# Helical minibinder trials against ClpS

The target was ClpS from Bacteroidota, an adaptor that delivers substrates to the bacterial Clp protease.

Target sequence: MKWWLAESRTQTQVDVAVEVQAETVWKVILYDDDIHTFEEVINQLVKATGCSVGRAEDLSWKVHREGKALVFEDEFEPCFKVQGVLKEIGLVTEIRG

The site ran along a helix near the target's N-terminus and across a neighbouring helix and strand. The starting binder laid two helices over it.

Starting binder, 91 residues: SLEAELKQLEELERQVEKNIEKTTKKIDKLIDLLNQVKKKKKDKKEKEEDIKLLKQIIKLAKKKLKKLKKGEKFVKKELKEVRKEIKKAAQ

Structure prediction before any mutation:
Amino acid sequence: MKWWLAESRTQTQVDVAVEVQAETVWKVILYDDDIHTFEEVINQLVKATGCSVGRAEDLSWKVHREGKALVFEDEFEPCFKVQGVLKEIGLVTEIRG
Amino acid sequence: SLEAELKQLEELERQVEKNIEKTTKKIDKLIDLLNQVKKKKKDKKEKEEDIKLLKQIIKLAKKKLKKLKKGEKFVKKELKEVRKEIKKAAQ
């Protein structure tokens, strides 16, 4: 066997290992608005993500103070579902990869 | 060592096969979501945006699956060669 074939196999083996280990963690970002009350946002965050009321309150305050917050992190499908629930009352959201 | 290389390749084969199954299941779930979105509802513009996003994510997952299947074929070929070399060295 030629050594360049052995080196080529080694590089391809590395490429396969990289592909196996590559994981995308998706993020749901909630943006501030002037339309919704804190109570509405808190309730919808609990509904969408299943977090505690206390966590939802902390996130709602962060959105207010900073203009946005990361509210959920997971695979794409769960993030898409969370975004869908937040959008039910017209909250402005984004999914980032 | 040939034995160390064999063990590494066997673990990689196991991981690739697991990831193929996982990615196939993810694609199936995403297609189900796409169909659910198509059947819903109301706001045409939002619906079209969701369909476009889901189609793009499905395309990316299918691209990953294709790479994984090529990788599986490569790893199985390498295992065959290493096992053959081990057998020769034992004789």
């Amino acid at each position: 066997m030629k050594w360049w074939l052995a080196e080529s196999r080694t590089q391809t083996q590395v490429d396969v290992a990289v592909e196996v280990q590559a994981e995308t963690v998706w993020k749901v970002i909630l943006y501030d608005d002037d339309i919704h009350t804190f109570e509405e946002v808190i309730n919808q965050l609990v509904k969408a993500t299943g977090c505690s009321v206390g966590r939802a309150e902390d996130l709602s305050w962060k959105v207010h103070r900073e203009g946005k917050a990361l509210v959920f992190e997971d695979e794409f499908e769960p993030c898409f579902k969370v975004q869908g629930v937040l959008k039910e009352i017209g909250l402005v959201t984004e999914i980032r990869g | 060592s040939l034995e160390a290389e064999l063990k590494q390749l066997e673990e990689l084969e196991r991981q690739v096969e697991k990831n193929i199954e996982k990615t196939t299941k993810k694609i199936d779930k995403l297609i189900d979501l796409l169909n659910q979105v198509k059947k819903k509802k109301k706001d045409k513009k939002e619906k079209e945006e969701d369909i476009k996003l889901l189609k793009q994510i499905i395309k990316l997952a299918k691209k990953k699956l294709k790479k994984l299947k090529k990788g599986e074929k490569f790893v199985k070929k390498e295992l065959k060669e290493v096992r053959k070399e081990i057998k020769k060295a034992a004789q």

All structures and effects on binding came from prediction, and none was measured. Each trial altered the template, the best design up to that point. Replaced residues are always the binder's, and the residues they touch are the target's.

## Trial 1: Q15->H, L68->Q, G71->E, F74->Y

L68 packed against target E19 and F74 against T12 and Q13, while Q15 grazed V20 and G71 grazed V16. The variant was predicted to lose much of its affinity. It had no reliable pose, so I could not single out a cause, though a glutamate replacing glycine beside a valine may have been hard to accommodate.

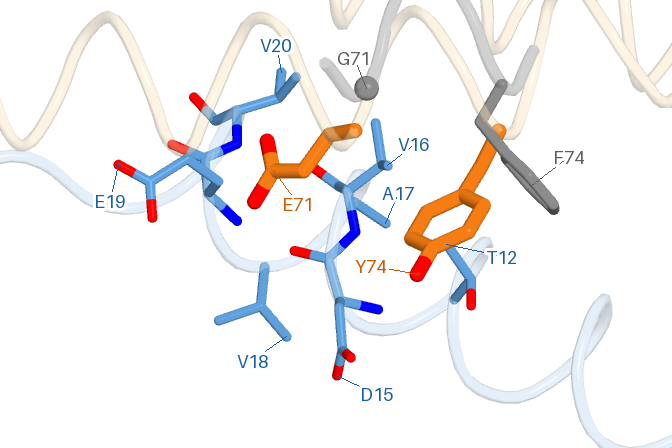
F74->Y and G71->E laid onto the template's pose near target T12, V16 and E19, with old side chains gray, new ones orange and target residues blue. The close-ups each come from a single predicted structure, whose polar contacts are dashed; a bond that most other predictions lack is treated as absent in the text.

## Trial 2: L12->V, L54->V, I57->K, E78->I

L12 rested on target V16 and A17, L54 on F80, and I57 on W26 and F76; E78 had no lasting partner. The binder was expected to bind far less tightly, and it could not be placed with confidence. A charge between two aromatic rings was my main suspect, but two shortened leucines came with it.

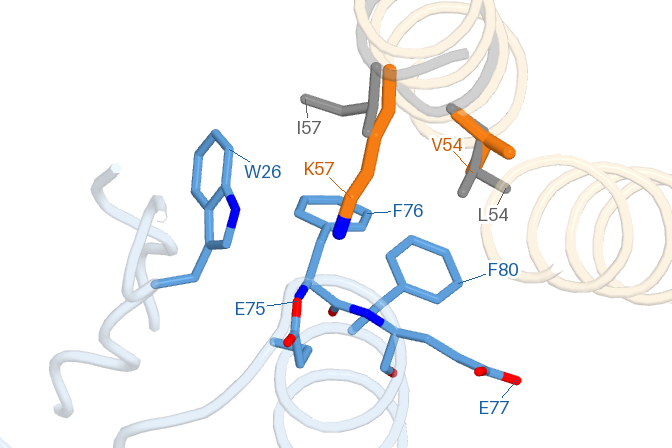
I57->K and L54->V laid onto the template's pose near target W26, F76 and F80.

## Trial 3: L53->T

L53 lay against target F76. The prediction ranked this variant below the template, with no dependable pose. Threonine is shorter, more polar and less suited to a helix, so it probably covered the ring poorly.

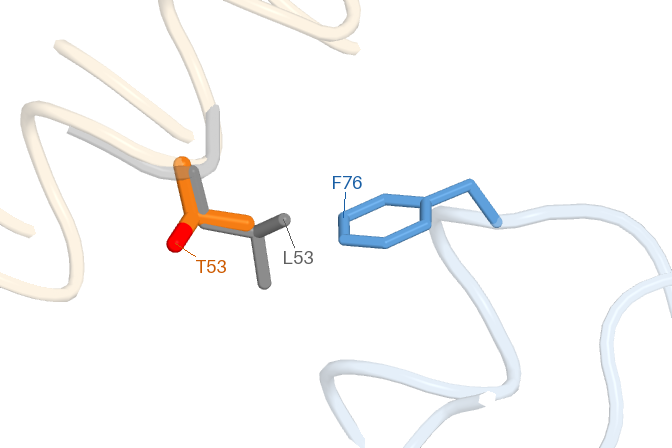
L53->T beside target F76.

## Trial 4: L12->Y, K29->M, E46->A, D50->N

E46 and D50 both formed salt bridges with target K87, and D50 also touched F80. L12 sat on V16 and A17, and K29 brushed E77. Here, predicted binding deteriorated, and the pose became uncertain. Removing both acidic partners of K87 may have mattered, as may the bulk of tyrosine.

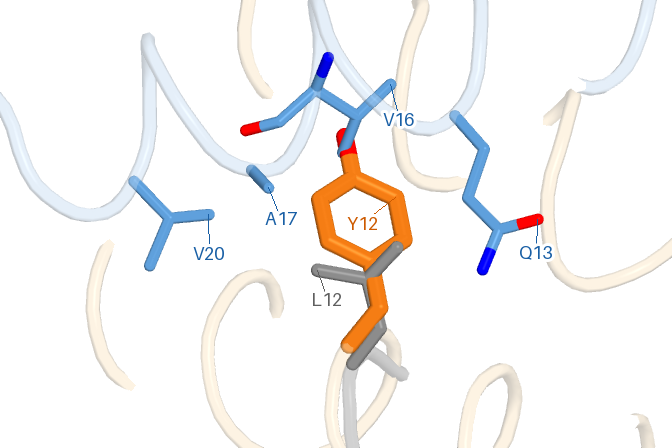
L12->Y laid onto the template's pose near target Q13, V16, A17 and V20.

## Trial 5: E81->S

E81 made no persistent contact with the target. The variant kept its predicted affinity. Serine found no partner either, and a salt bridge appearing between binder E5 and target R9 brought no evident benefit. The template stayed unchanged.

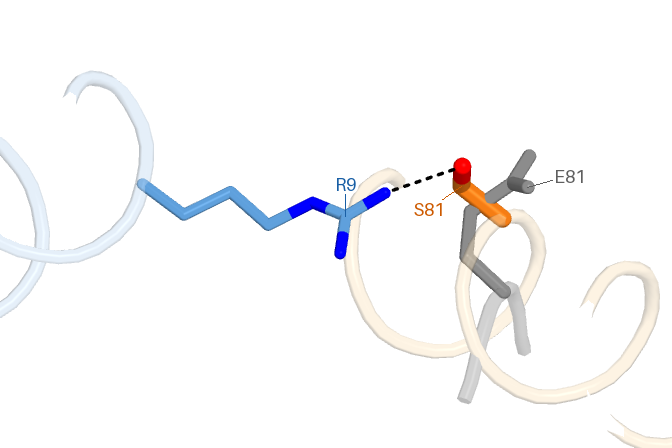
E81->S with target R9.

## Trial 6: V37->L, E46->R, K67->N, E85->R

V37 packed on target F80, E46 paired with K87, K67 leaned on E19, and E85 skimmed M1. With these replacements, the binder was expected to bind much less tightly. No convincing pose emerged. Arginine facing K87 could have turned attraction into repulsion, although it was never tested alone.

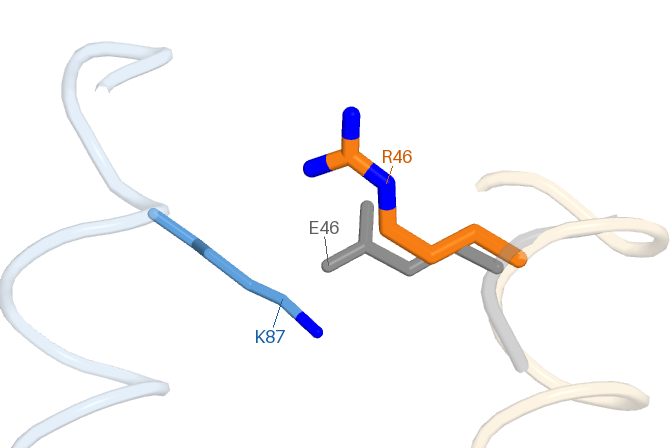
E46->R laid onto the template's pose beside target K87.

## Trial 7: I57->V

I57 sat against target W26 and F76. The variant came out ahead in the prediction and became the template. Valine kept both contacts, and binder L53 now also reached target I95. Losing one methylene may have let the helix settle more comfortably while keeping the patch hydrophobic.

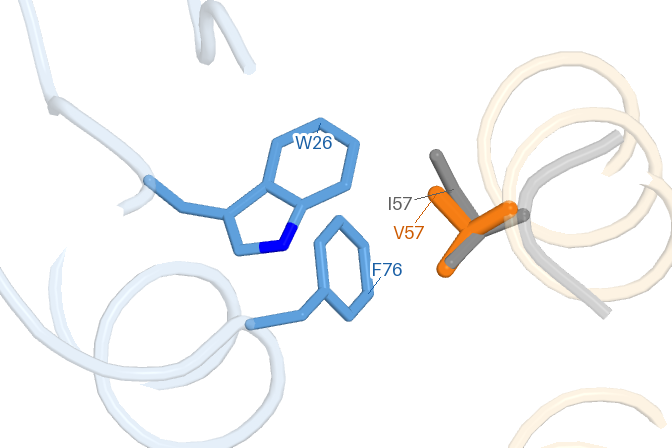
I57->V against target W26 and F76.

## Trial 8: V37->M

V37 touched target F80. With methionine there, modelled binding deteriorated. The new side chain still met F80, so the contacts did not explain the loss; perhaps a compact residue fitted better than a long, flexible one.

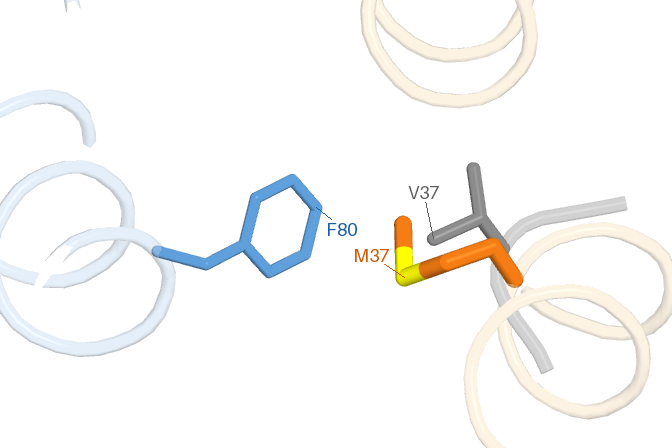
V37->M beside target F80.

## Trial 9: L54->F

In the new template, L54 packed on both target F76 and F80. The variant was predicted to lose affinity. Phenylalanine touched the same rings, but binder L33 shifted from F80 to E77, E46 lost its packing on K87, and Q15 left V20, although L12 gained Q13. I inferred that the larger side chain displaced its neighbours.

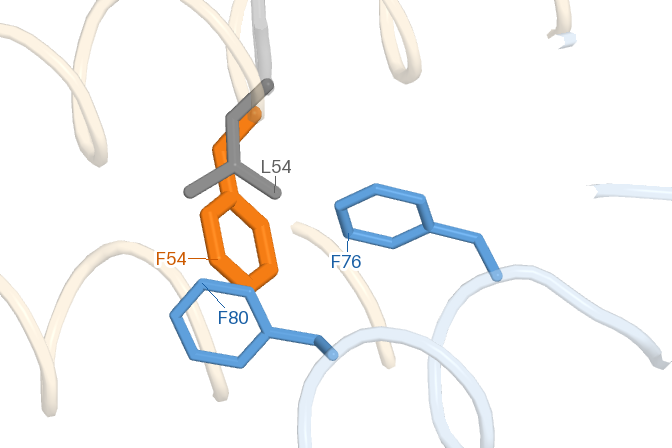
L54->F against target F76 and F80.

## Trial 10: A61->F, F74->M

A61 had no regular partner, while F74 lay across target R9, T12 and Q13. The binder was expected to bind more tightly, and both replacements entered the template. F61 just reached W26, and M74 retained only T12. Meanwhile, binder L12 gained target Q13 and binder V75 gained target V16. Removing a ring may have let the helices reseat, but the two replacements could not be credited separately.

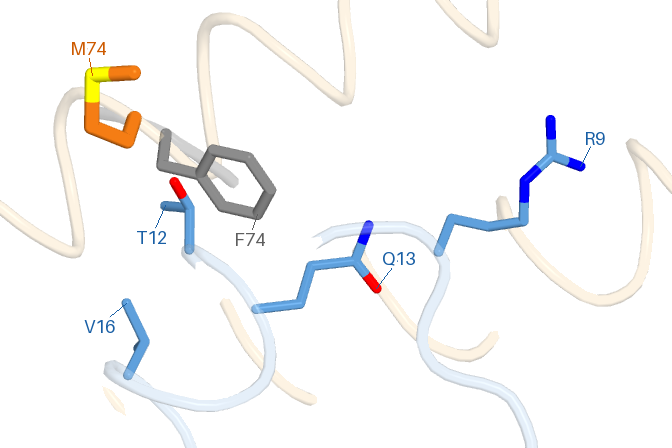
F74->M near target R9, T12, Q13 and V16.

## Trial 11: K67->R, E78->M

K67 rested on target E19, and E78 now hydrogen-bonded to T10 and Q13. The prediction put this variant level with the template, so neither replacement was kept. R67 added a salt bridge to E19, M78 packed on R9, T12 and Q13, and binder N19 bonded to the backbone of V20. These gains may have been offset by the lost hydrogen bonds of E78.

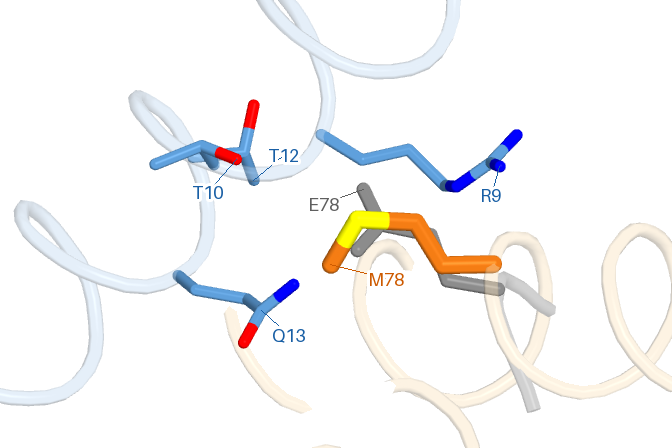
E78->M near target R9, T10, T12 and Q13.

## Trial 12: N19->A, L30->V, L60->I, K67->R

N19 touched target V20, L30 packed on F76, L60 grazed W26, and K67 lay on E19. Predicted binding improved, and all four were carried forward. Each kept its partner, with R67 again bridging to E19. Binder F61 now packed properly on W26, K64 bonded to the backbone of E19, and binder V16 met target V16. The smaller residues at 19 and 30 may have allowed a closer fit, though neither was isolated. R67 had appeared in trial 11 without a net gain.

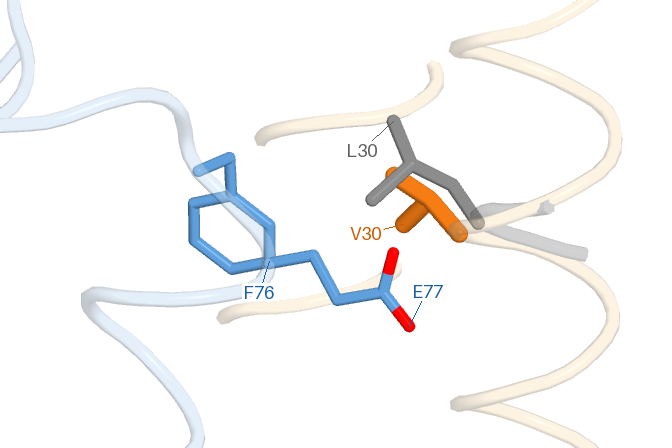
L30->V near target F76 and E77.

## Trial 13: M74->K

M74 packed on target T12. The variant was predicted to keep its affinity and was not adopted. Lysine made the same contact, presumably through its aliphatic stem, with room for the charge to face solvent.

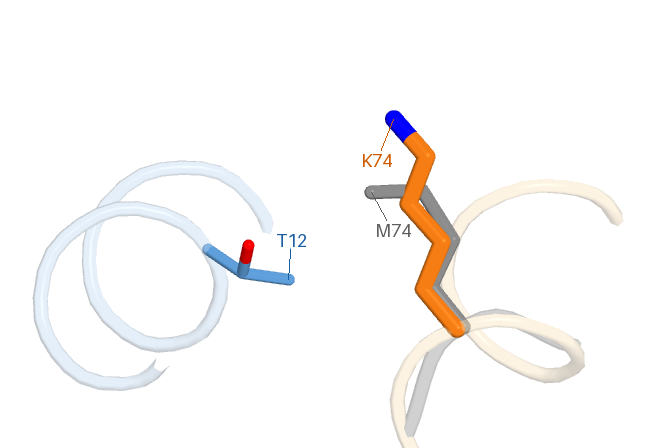
M74->K beside target T12.

## Trial 14: E78->M

E78 now packed on target R9 and T12 and hydrogen-bonded to T12. With methionine, the binder was expected to bind about as tightly, and the template stood. The packing survived without the hydrogen bond, while binder E5, V16 and A19 lost contacts with target Q13, V16 and V20, respectively. Apparently these were individually of little weight.

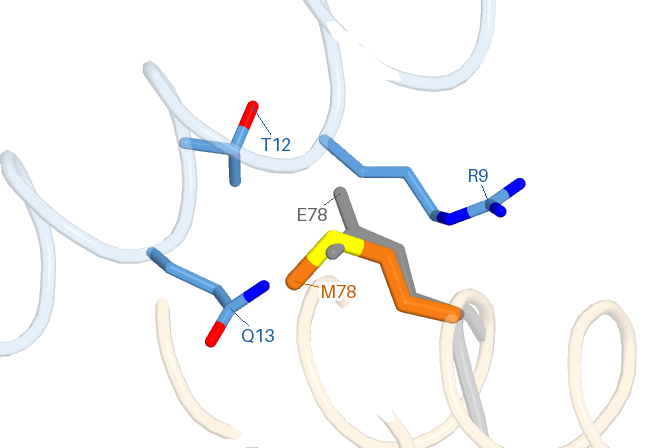
E78->M near target R9, T12 and Q13.

## Trial 15: V16->T, E78->M

Binder V16 touched target V16 and V20, and E78 engaged R9 and T12. The computed result roughly matched the template, which was retained. T16 kept only V20, M78 packed on R9, T12 and Q13, and the contacts of binder E5 with Q13 and A19 with V20 again dropped out. This end of the interface seemed to tolerate modest changes in polarity.

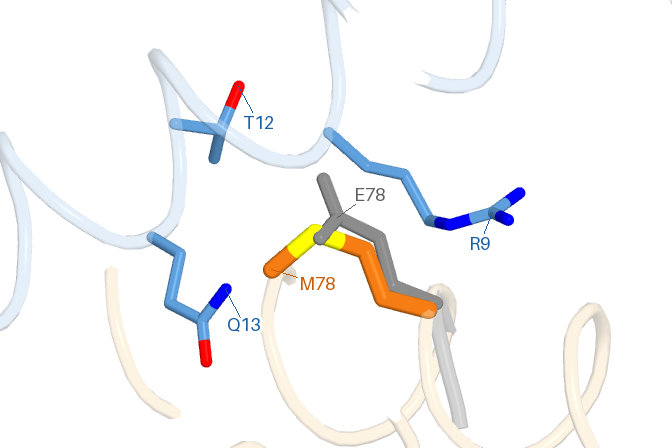
E78->M, in the variant with V16->T, near target R9, T12 and Q13.

## Trial 16: V16->T, D32->G

Binder V16 lay on target V16 and V20, whereas D32 had no consistent partner. Predicted binding held steady, and the template did not change. T16 again touched only V20, and G32 made no lasting contact. Glycine tends to destabilize helices, but no cost showed here.

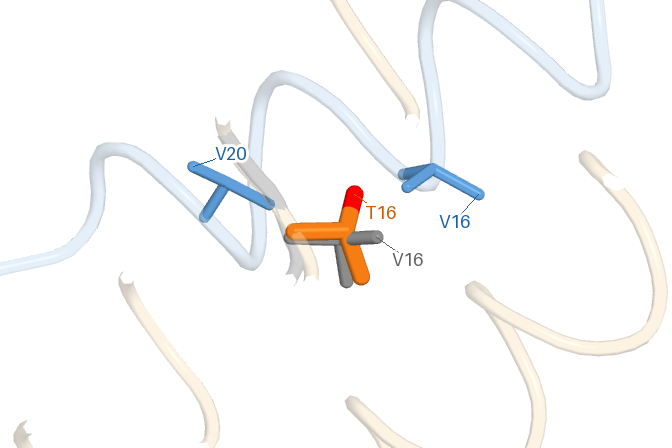
V16->T, in the variant with D32->G, near target V16 and V20.

## Trial 17: V16->T

The binder valine that packed on target V16 and V20 was now replaced alone. The variant kept its predicted affinity and was not adopted. Threonine held V20 but lost target V16, and binder V82 lost R9. Its valine-like shape probably explained why it was tolerated in all three variants.

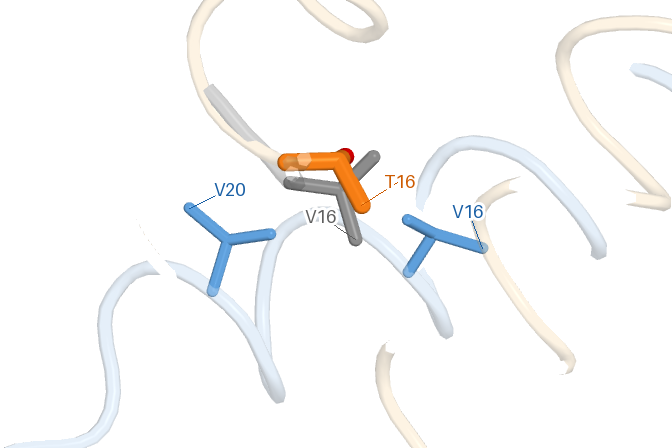
V16->T alone, near target V16 and V20.

## The resulting design and what the predictions favor

The best design came from trial 12 and carried N19->A, L30->V, I57->V, L60->I, A61->F, K67->R and F74->M. It was predicted to bind far better than the start, with a confidently modelled interface.

Final binder: SLEAELKQLEELERQVEKAIEKTTKKIDKVIDLLNQVKKKKKDKKEKEEDIKLLKQVIKIFKKKLKRLKKGEKMVKKELKEVRKEIKKAAQ

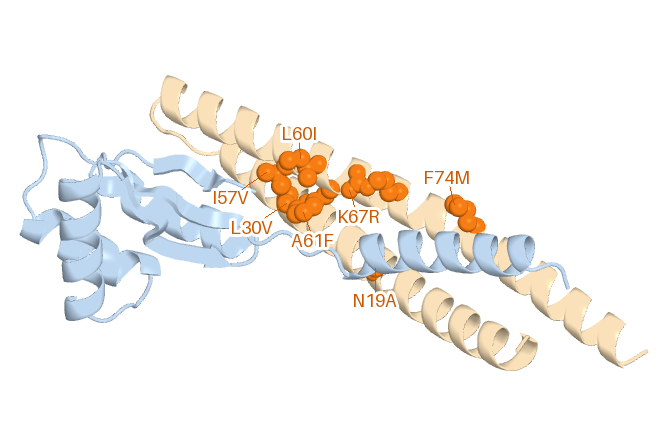
The whole final complex, with the target pale blue, the binder pale orange and side chains that differ from the start as orange spheres.

The predictions favored covering target W26, F76 and F80 with hydrophobic side chains of well-matched size. Single replacements gave the clearest evidence: valine over isoleucine at binder position 57, valine over methionine at 37, leucine over phenylalanine at 54, and leucine over threonine at 53. Binder V30, L33 and F61 completed that cover. Along the target's N-terminal helix, binder L12, A19, L68 and V75 supplied nonpolar packing, while positions 16, 74 and 78 each accepted a polar or a nonpolar residue.

Around this packing, the favored design matched charges. Binder E46 and D50 faced target K87, E5 and E85 faced R9, K64 and R67 faced E19, and K22 and K26 faced E23 and E75, though none of these pairs was tested alone. The predictions argued against extra bulk at 37 and 54 and a small polar residue at 53. More tentatively, since the evidence came from combined replacements, they disfavored a charge at 57 and the removal or reversal of the acids facing K87.